Designing a minibinder against a Xanthomonadaceae N-acetyltransferase

The target is an N-acetyltransferase from Xanthomonadaceae, possibly one domain of it, and the binder is a helical protein of 75 residues. All structures and binding effects described here come from computation and have not been measured in a laboratory.

Target sequence: MTTPTGVRHDPQRGRFELDVDGETAHVEYRQEGDTMVVLHTIVPDALAGRGIAATLNAAALDHARDAGMKVDPQCEYTASYLRRHPGYADLVRGADRSS

Starting design: QTLAERAMRLMDENQEREAKEHGLSDEAYELFMNYVVTYENDDEKMLAMLDRLMKEPMVAIAARLFKDHFLALNQ

Here is the predicted structure of the unmutated complex.
């Protein structure tokens, strides 16, 4: 499924992908129950500095919100993105657990 | 955790201080961080990128501050 930003979501492989100028960048995650475990953000050298990592991570976090998921940011870029964007802070896994 | 990942955390934790003391805008910081992810696993390419970005007015402050953290952690 493609988001409004042109990001493609491949839930079978756990990826959000964006094609720019013949190159592909992606965010890789694994779903564990109700948690999106974000593993990697991969932006090729040719695409560095163009806001693509932020675009992909925002798409992943928006999806987690829409799907009622929590996020475990094992990808440090994603952890950094969450620290810099407090509007997503409520998604962080472990913020409130009662079971 | 790579040196780049540790430096990224330190920069995030000190972002308000860096903005006040060095004039690092949120816009410049956001733009800079999109460069970091590409090279987080290659220290030599990271350092080359940082030296290049210190010559670019928009991101020069962020690049210098990140490099300082990166080198200090490599001690």

The starting design sits on the target mainly through two helices. From its first helix, Glu5, Met8, Arg9 and Asp12 face the target helix bearing Glu76, Ser80, Arg83 and Arg84. From its second, Tyr29, Glu30 and Met33 gather around target Arg84. Further along, binder Asn34 and Tyr35 meet the target's glycine-rich loop, Ala48 to Gly51, with Asn34 reaching the start of the following helix. Binder Val37, Thr38 and Tyr39 cover the region around target Thr41, Val43, Asp45 and Tyr77.

Step 1. Looking at M8E with Y35T, the predicted binding verdict is strongly unfavorable. Binder Met8 rests against target Glu76 and Ser80, and binder Tyr35 against target Ala48 and Gly49. The variant cannot be placed reliably, so its contacts are unknown. Putting an acid beside Glu76 and removing a broad ring are both plausible costs.

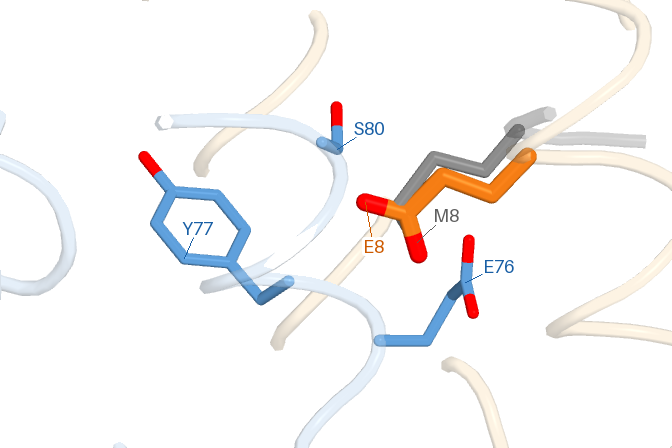
M8E laid onto the earlier design's pose near target Glu76, Tyr77 and Ser80, with the old side chain gray, the new one orange and target residues blue. In every panel, a dashed line is a polar contact in that particular model; the text counts only contacts that most of the models share.

Step 2. Y29E with Y35K is likely, relative to the best design so far, highly detrimental to binding. Binder Glu29 still lies against target Arg84 but forms no salt bridge, and binder Asp12 loses its own bridge to that arginine. Binder Lys35 keeps target Gly49 but misses Ala48, suggesting that a flexible chain covers this loop less well than a ring.

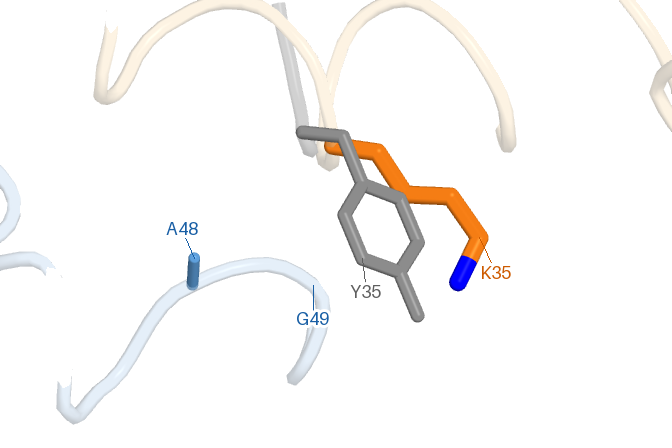
Y35K beside target Ala48 and Gly49.

Step 3. The Y29F and M33I variant is thought to leave this binder much less able to bind the target. Binder Phe29 retains the contact with target Arg84, whereas Ile33 leaves it for target Tyr77. The missing hydroxyl or the branched isoleucine may disturb the arginine's surroundings, but their effects cannot be separated.

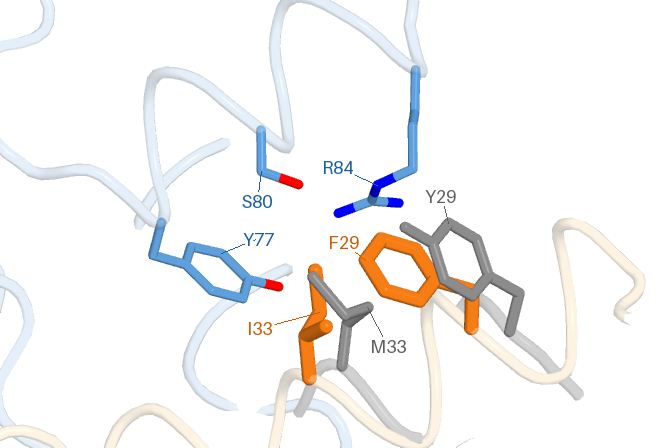
M33I and Y29F near target Tyr77, Ser80 and Arg84.

Step 4. Against the target, the E30Q and Y35S form is predicted to perform far worse than the best design so far. No dependable binding arrangement emerges. Glutamine lacks the charge that pairs binder Glu30 with target Arg84, and serine offers little of Tyr35's surface to the target loop. Either could matter.

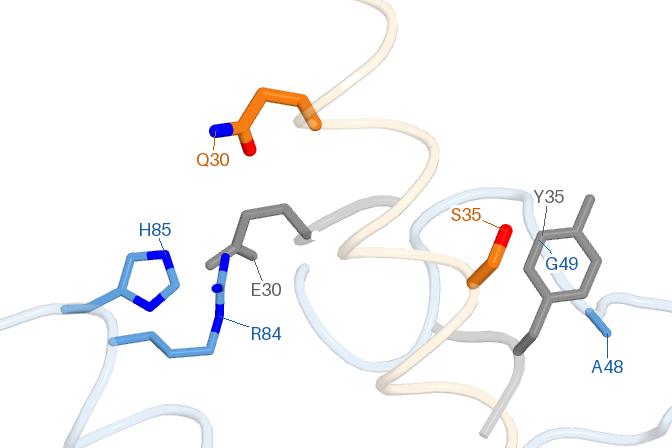
Y35S and E30Q with target Ala48, Gly49, Arg84 and His85.

Step 5. For R9K with D12Y, the predicted verdict is strongly unfavorable. Binder Lys9 only grazes target Glu76, with which Arg9 forms a salt bridge. Binder Tyr12 spreads over target Ala79, Ser80 and Arg83, but gives up the aspartate's hydrogen bond to Ser80 and its bridges to Arg83 and Arg84. The added surface apparently cannot repay these polar losses.

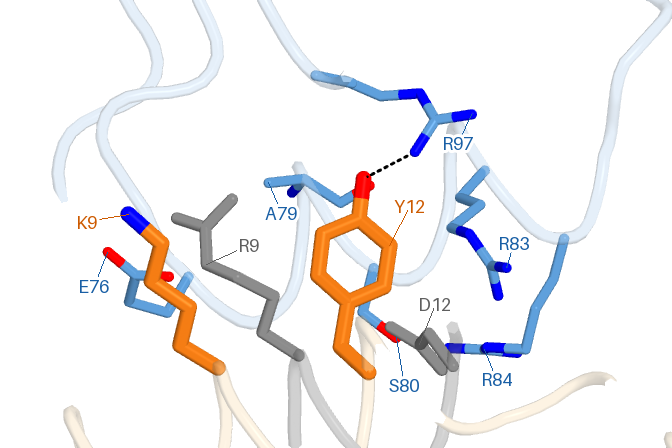
D12Y and R9K near target Glu76, Ala79, Ser80, Arg83 and Arg84.

Step 6. E30R with T38V is likely to be very detrimental to binding. The variant's position on the target is uncertain. Arginine replaces binder Glu30 with a positive charge facing target Arg84, while valine lacks the hydroxyl with which binder Thr38 can bond to the backbone of target Val43.

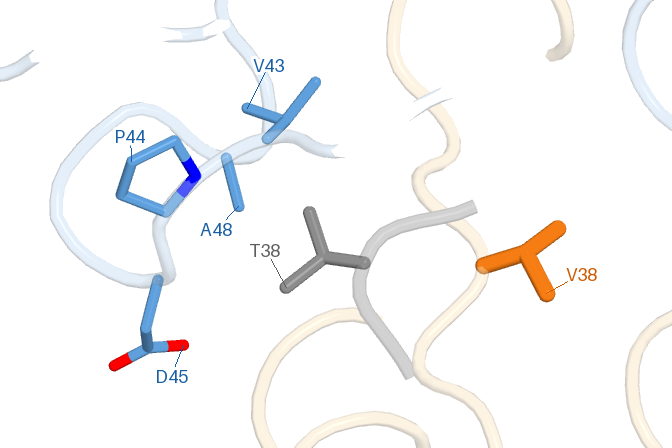
T38V beside target Val43, Pro44, Asp45 and Ala48.

Step 7. The D12R, Q15W and Y35L variant is thought to be far less able to bind. Again, no trustworthy complex is obtained. Binder Arg12 would face target Arg83 and Arg84, inviting repulsion. Tryptophan adds bulk where binder Gln15 just brushes Arg84, and Leu35 removes the flat ring from the target loop.

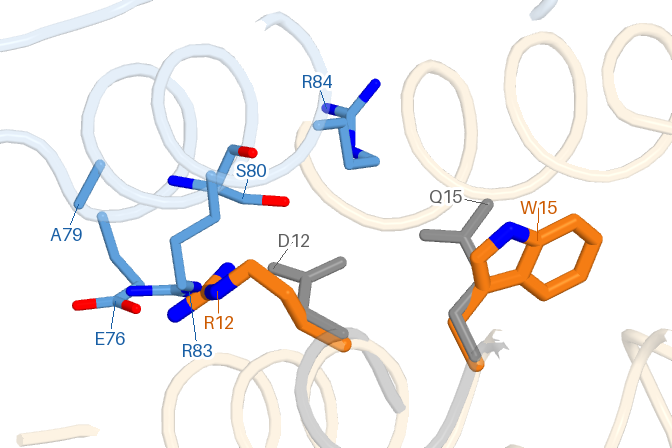
D12R and Q15W laid onto the earlier design's pose near target Ser80, Arg83 and Arg84.

Step 8. The N34D and A62L form is predicted to perform better than the best design so far. Binder Asn34 hydrogen-bonds to the backbone of target Ala53 and Ala54, whereas Asp34 bonds to that of Gly49, Arg50, Ile52 and Ala53. A carboxylate plausibly suits the backbone NH groups exposed where a helix begins. Binder Leu62 makes no lasting target contact, though it may contribute indirectly. Both replacements carry forward, despite the loss of binder Arg9's bridge to target Glu76 and the hydrogen bonds from binder Gln1 and Thr38.

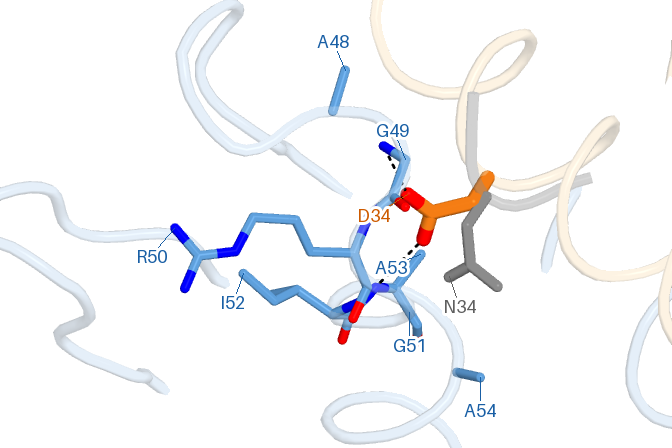
N34D among target residues Ala48 to Ala54.

Step 9. Looking at T2S with N74Q, the predicted verdict is favorable. Neither binder position, one in the opening loop and one in the last helix, touches the target consistently. Binder Gln1 regains its hydrogen bond to target Glu76, but the contacts otherwise leave the gain unexplained. Both replacements are kept.

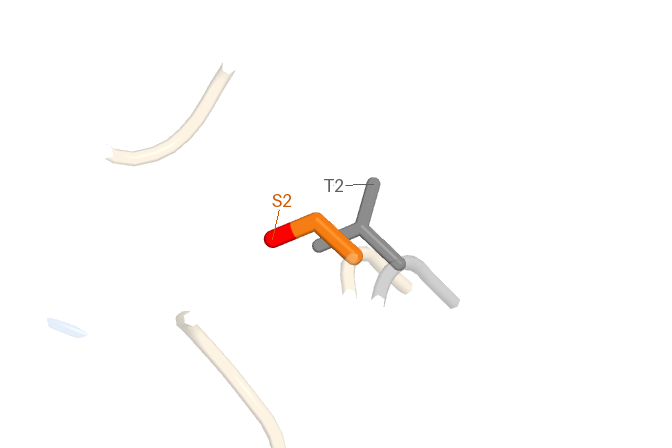
T2S, with no target residue close enough to be drawn.

Step 10. E30R with D34E is likely, relative to the best design so far, highly detrimental to binding. Binder Glu34 keeps the backbone hydrogen bonds and adds one to target Gly51. Binder Arg30, however, trades the links to target Arg84 and His85 for contact with Ala54. The charge reversal is a natural suspect, although the longer Glu34 may also shift the fit.

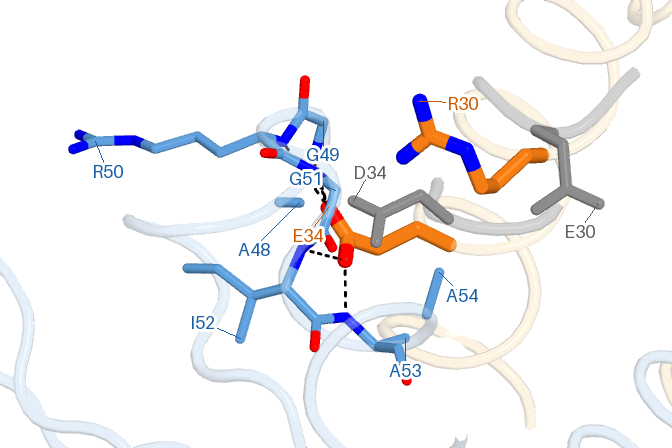
D34E and E30R beside target residues Ala48 to Ala54.

Step 11. The Q15W, D34N and M46L variant is thought to leave this binder about as able to bind the target. Binder Trp15 loses the glutamine's contact with target Arg84, Leu46 stays off the interface, and Asn34 returns to the backbone of target Ala53 and Ala54. The tie cautions against crediting aspartate alone for step 8. None of these replacements is kept.

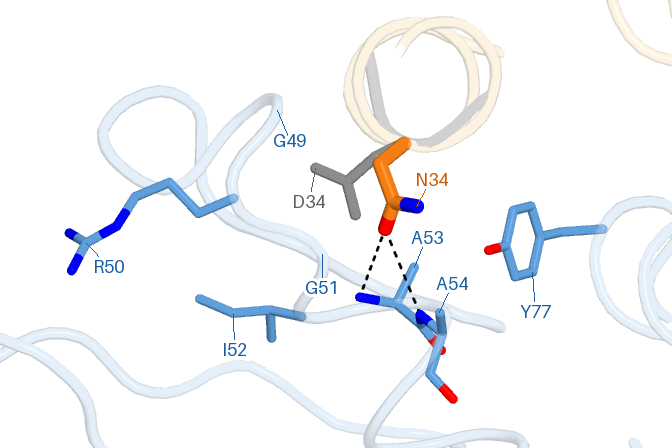
D34N with target Gly49 to Ala54 and Tyr77.

Step 12. The E30S and M33R form is predicted to perform worse than the best design so far. Binder Ser30 no longer reaches target Arg84 or His85. Binder Arg33 gains a hydrogen bond to target Ser80 but places its charge beside Arg84. Both changes probably make the binder less hospitable to that arginine.

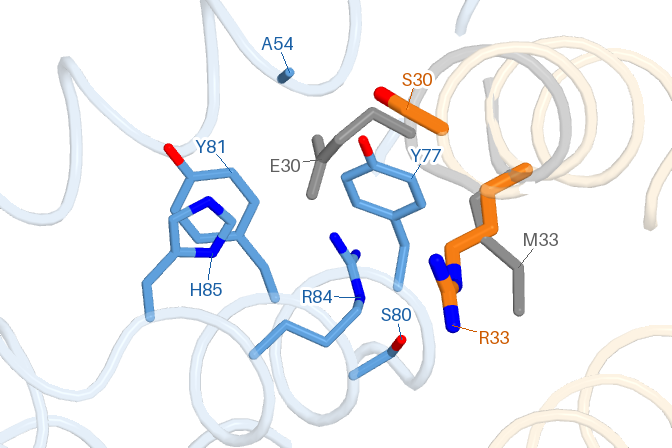
M33R and E30S near target Ser80, Arg84 and His85.

Step 13. For Q1I with V37M, the predicted verdict is strongly unfavorable. Binder Ile1 cannot make the glutamine's hydrogen bond to target Glu76. Binder Met37 adds target Val43 and Ala53 to the valine's partners, Thr41 and Tyr77. Yet binder Met8 and Thr38 slip off target Tyr77 and Val43 respectively, so the longer side chain may crowd the interface.

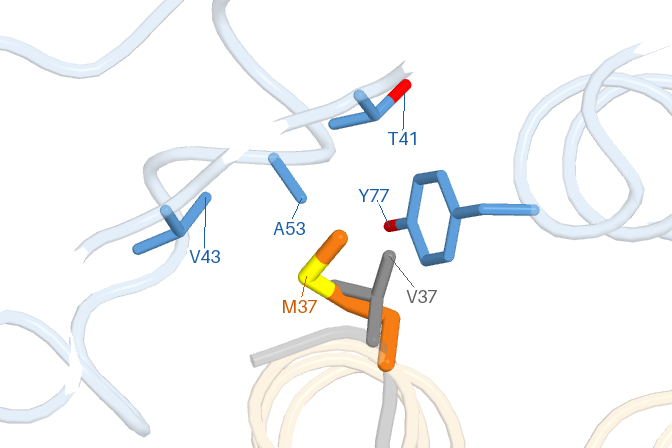
V37M among target Thr41, Val43, Ala53 and Tyr77.

Step 14. E5D, D12N and Y29Q together are likely detrimental to binding. Binder Asn12 preserves the hydrogen bond to target Ser80 but loses the salt bridge to Arg83. The smaller binder residues Asp5 and Gln29 only skim target Glu76 and Arg84 respectively. Lost charge and lost reach may both contribute.

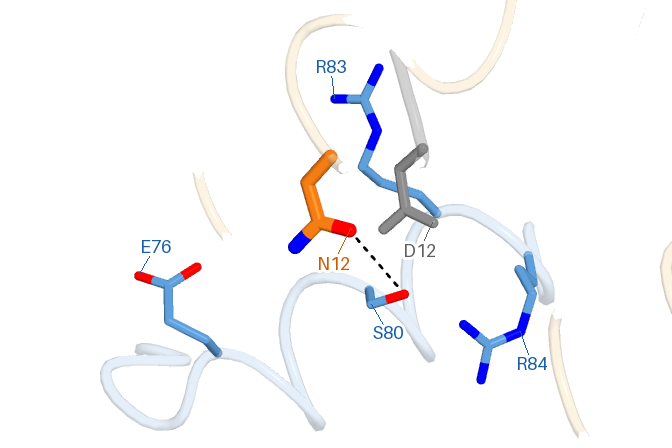
D12N near target Glu76, Ser80, Arg83 and Arg84.

Step 15. The D12Q and L31K variant is thought to be much less able to bind the target. Binder Gln12 still touches target Ser80 and Arg83, but without the hydrogen bond or salt bridge. Binder Lys31 largely gives up the leucine's contact with target Gly49. Proximity alone seems a poor substitute for Asp12's polar interactions.

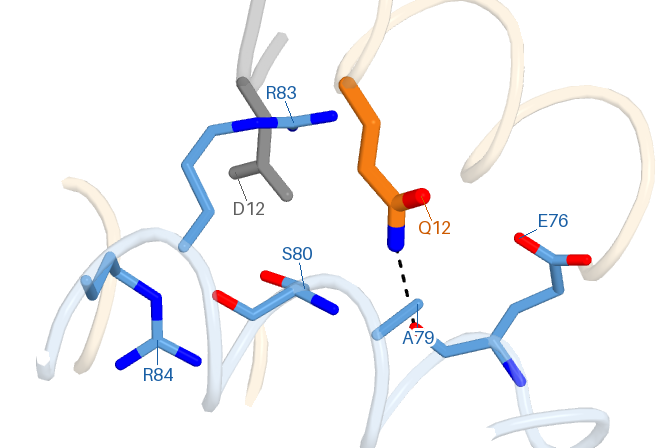
D12Q beside target Ser80, Arg83 and Arg84.

Step 16. The V37A and T38E form is predicted to perform worse than the best design so far. Binder Ala37 keeps target Tyr77 but loses Thr41. Binder Glu38 abandons target Val43 and Ala48 and approaches the like-charged Asp45, whose salt bridge with binder Lys45 disappears. New contacts from binder Glu40 to target Cys75 and Glu76 apparently do not compensate.

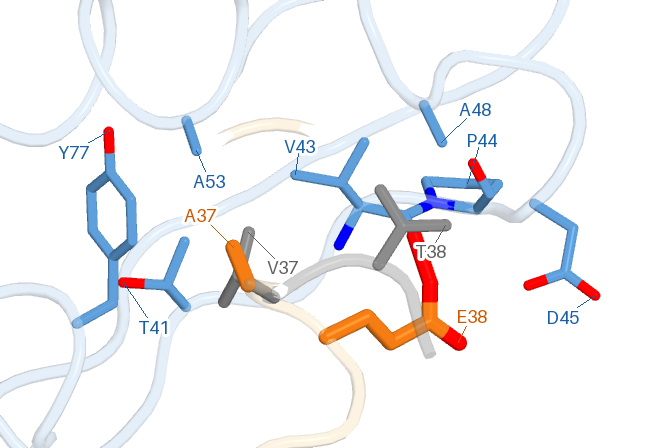
T38E and V37A near target Thr41, Val43, Asp45, Ala48 and Tyr77.

Step 17. Looking at D34Q with Y35E, the predicted verdict is strongly unfavorable. Binder Gln34 bonds only to the backbone of target Gly51, and binder Glu35 scarcely reaches target Ala48 and Gly49. Together they seem to loosen the hold on the glycine-rich loop.

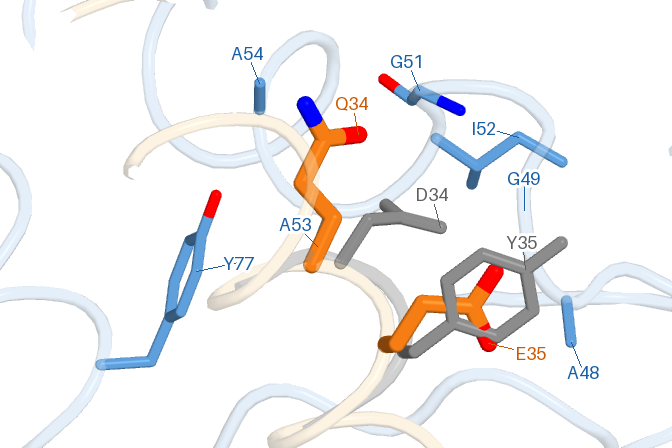
D34Q and Y35E near target Ala48, Gly49, Gly51 and Ala53.

Step 18. E30D, Y35F and V37T together are likely very detrimental to binding. Binder Asp30 retains the links to target Arg84 and His85, and Phe35 still covers target Ala48 and Gly49. The more polar Thr37 loses target Thr41, and binder Thr38 slips off target Val43. These modest contact changes do not fully explain so large a drop.

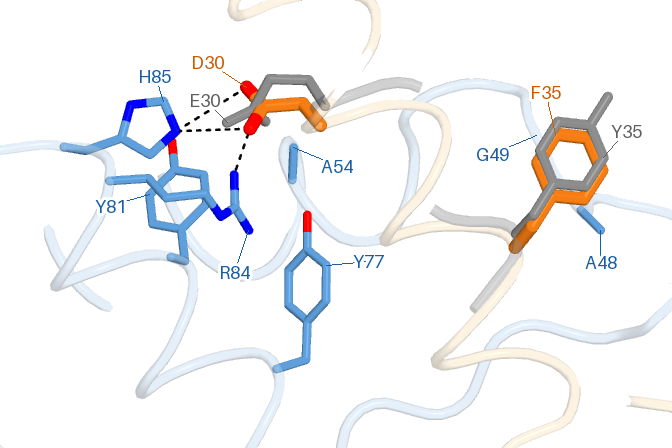
E30D and Y35F with target Ala48, Gly49, Arg84 and His85.

Step 19. The R9K, A48K and V59F variant is thought to leave this binder better able to bind the target. Binder Arg9, by now without its bridge to target Glu76, sits near the like-charged target Arg83. Lys9 only brushes both, perhaps easing repulsion; in step 5, the same replacement cost a salt bridge and came with the loss of Asp12. Binder Lys48 and Phe59 make no lasting target contact, and no single replacement can be credited. All three are kept.

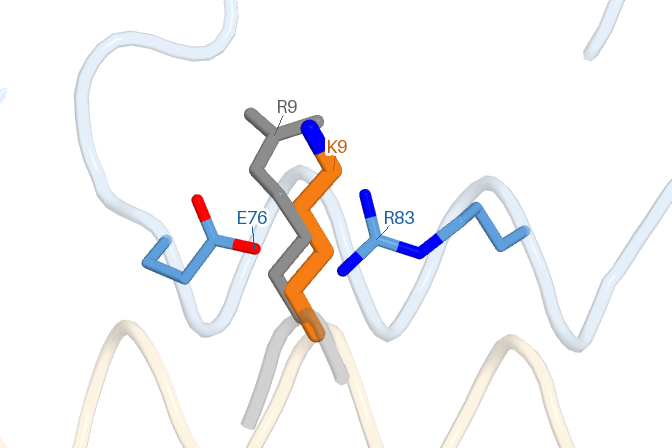
R9K near target Glu76 and Arg83.

The best design overall is that of step 19, carrying T2S, R9K, N34D, A48K, V59F, A62L and N74Q. It is predicted to bind far better than the starting design, with a confidently modelled interface.

Final design: QSLAERAMKLMDENQEREAKEHGLSDEAYELFMDYVVTYENDDEKMLKMLDRLMKEPMFAILARLFKDHFLALQQ

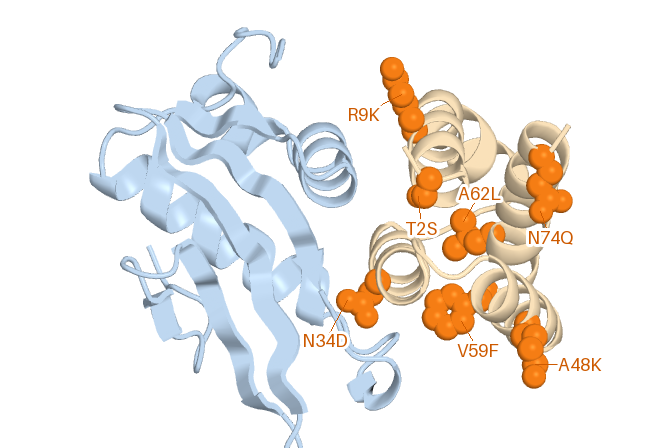
The whole final complex, with the target pale blue, the binder pale orange and side chains that differ from the start as orange spheres.

Because replacements always come in groups, the lessons for individual positions are inferences. Along the target's basic helix, the predictions favor acids: binder Asp12 for target Ser80 and Arg83, and binder Glu30 for target Arg84 and His85. Binder Tyr29 lies against that same Arg84, while binder Glu5 and Met8 supply long side chains beside target Glu76.

At the glycine-rich loop, they favor a short hydrogen-bonding residue at binder position 34, aspartate or possibly asparagine, followed by tyrosine at 35. Every variant lacking Tyr35 is predicted to fare far worse, even the one with phenylalanine. Nearby, compact binder Val37 suits target Thr41 and Tyr77, binder Thr38 fits against target Val43 and Ala48, and binder Tyr39 and Lys45 provide a hydrogen bond and a countercharge for target Asp45.

The predictions argue against positive charge at binder positions 12, 30 and 33, acids at 8 and 38, a longer side chain at 34, and a change of size or polarity at 37. They favor preserving this close fit over simply adding contacts, with room for variation at the rim and away from the interface.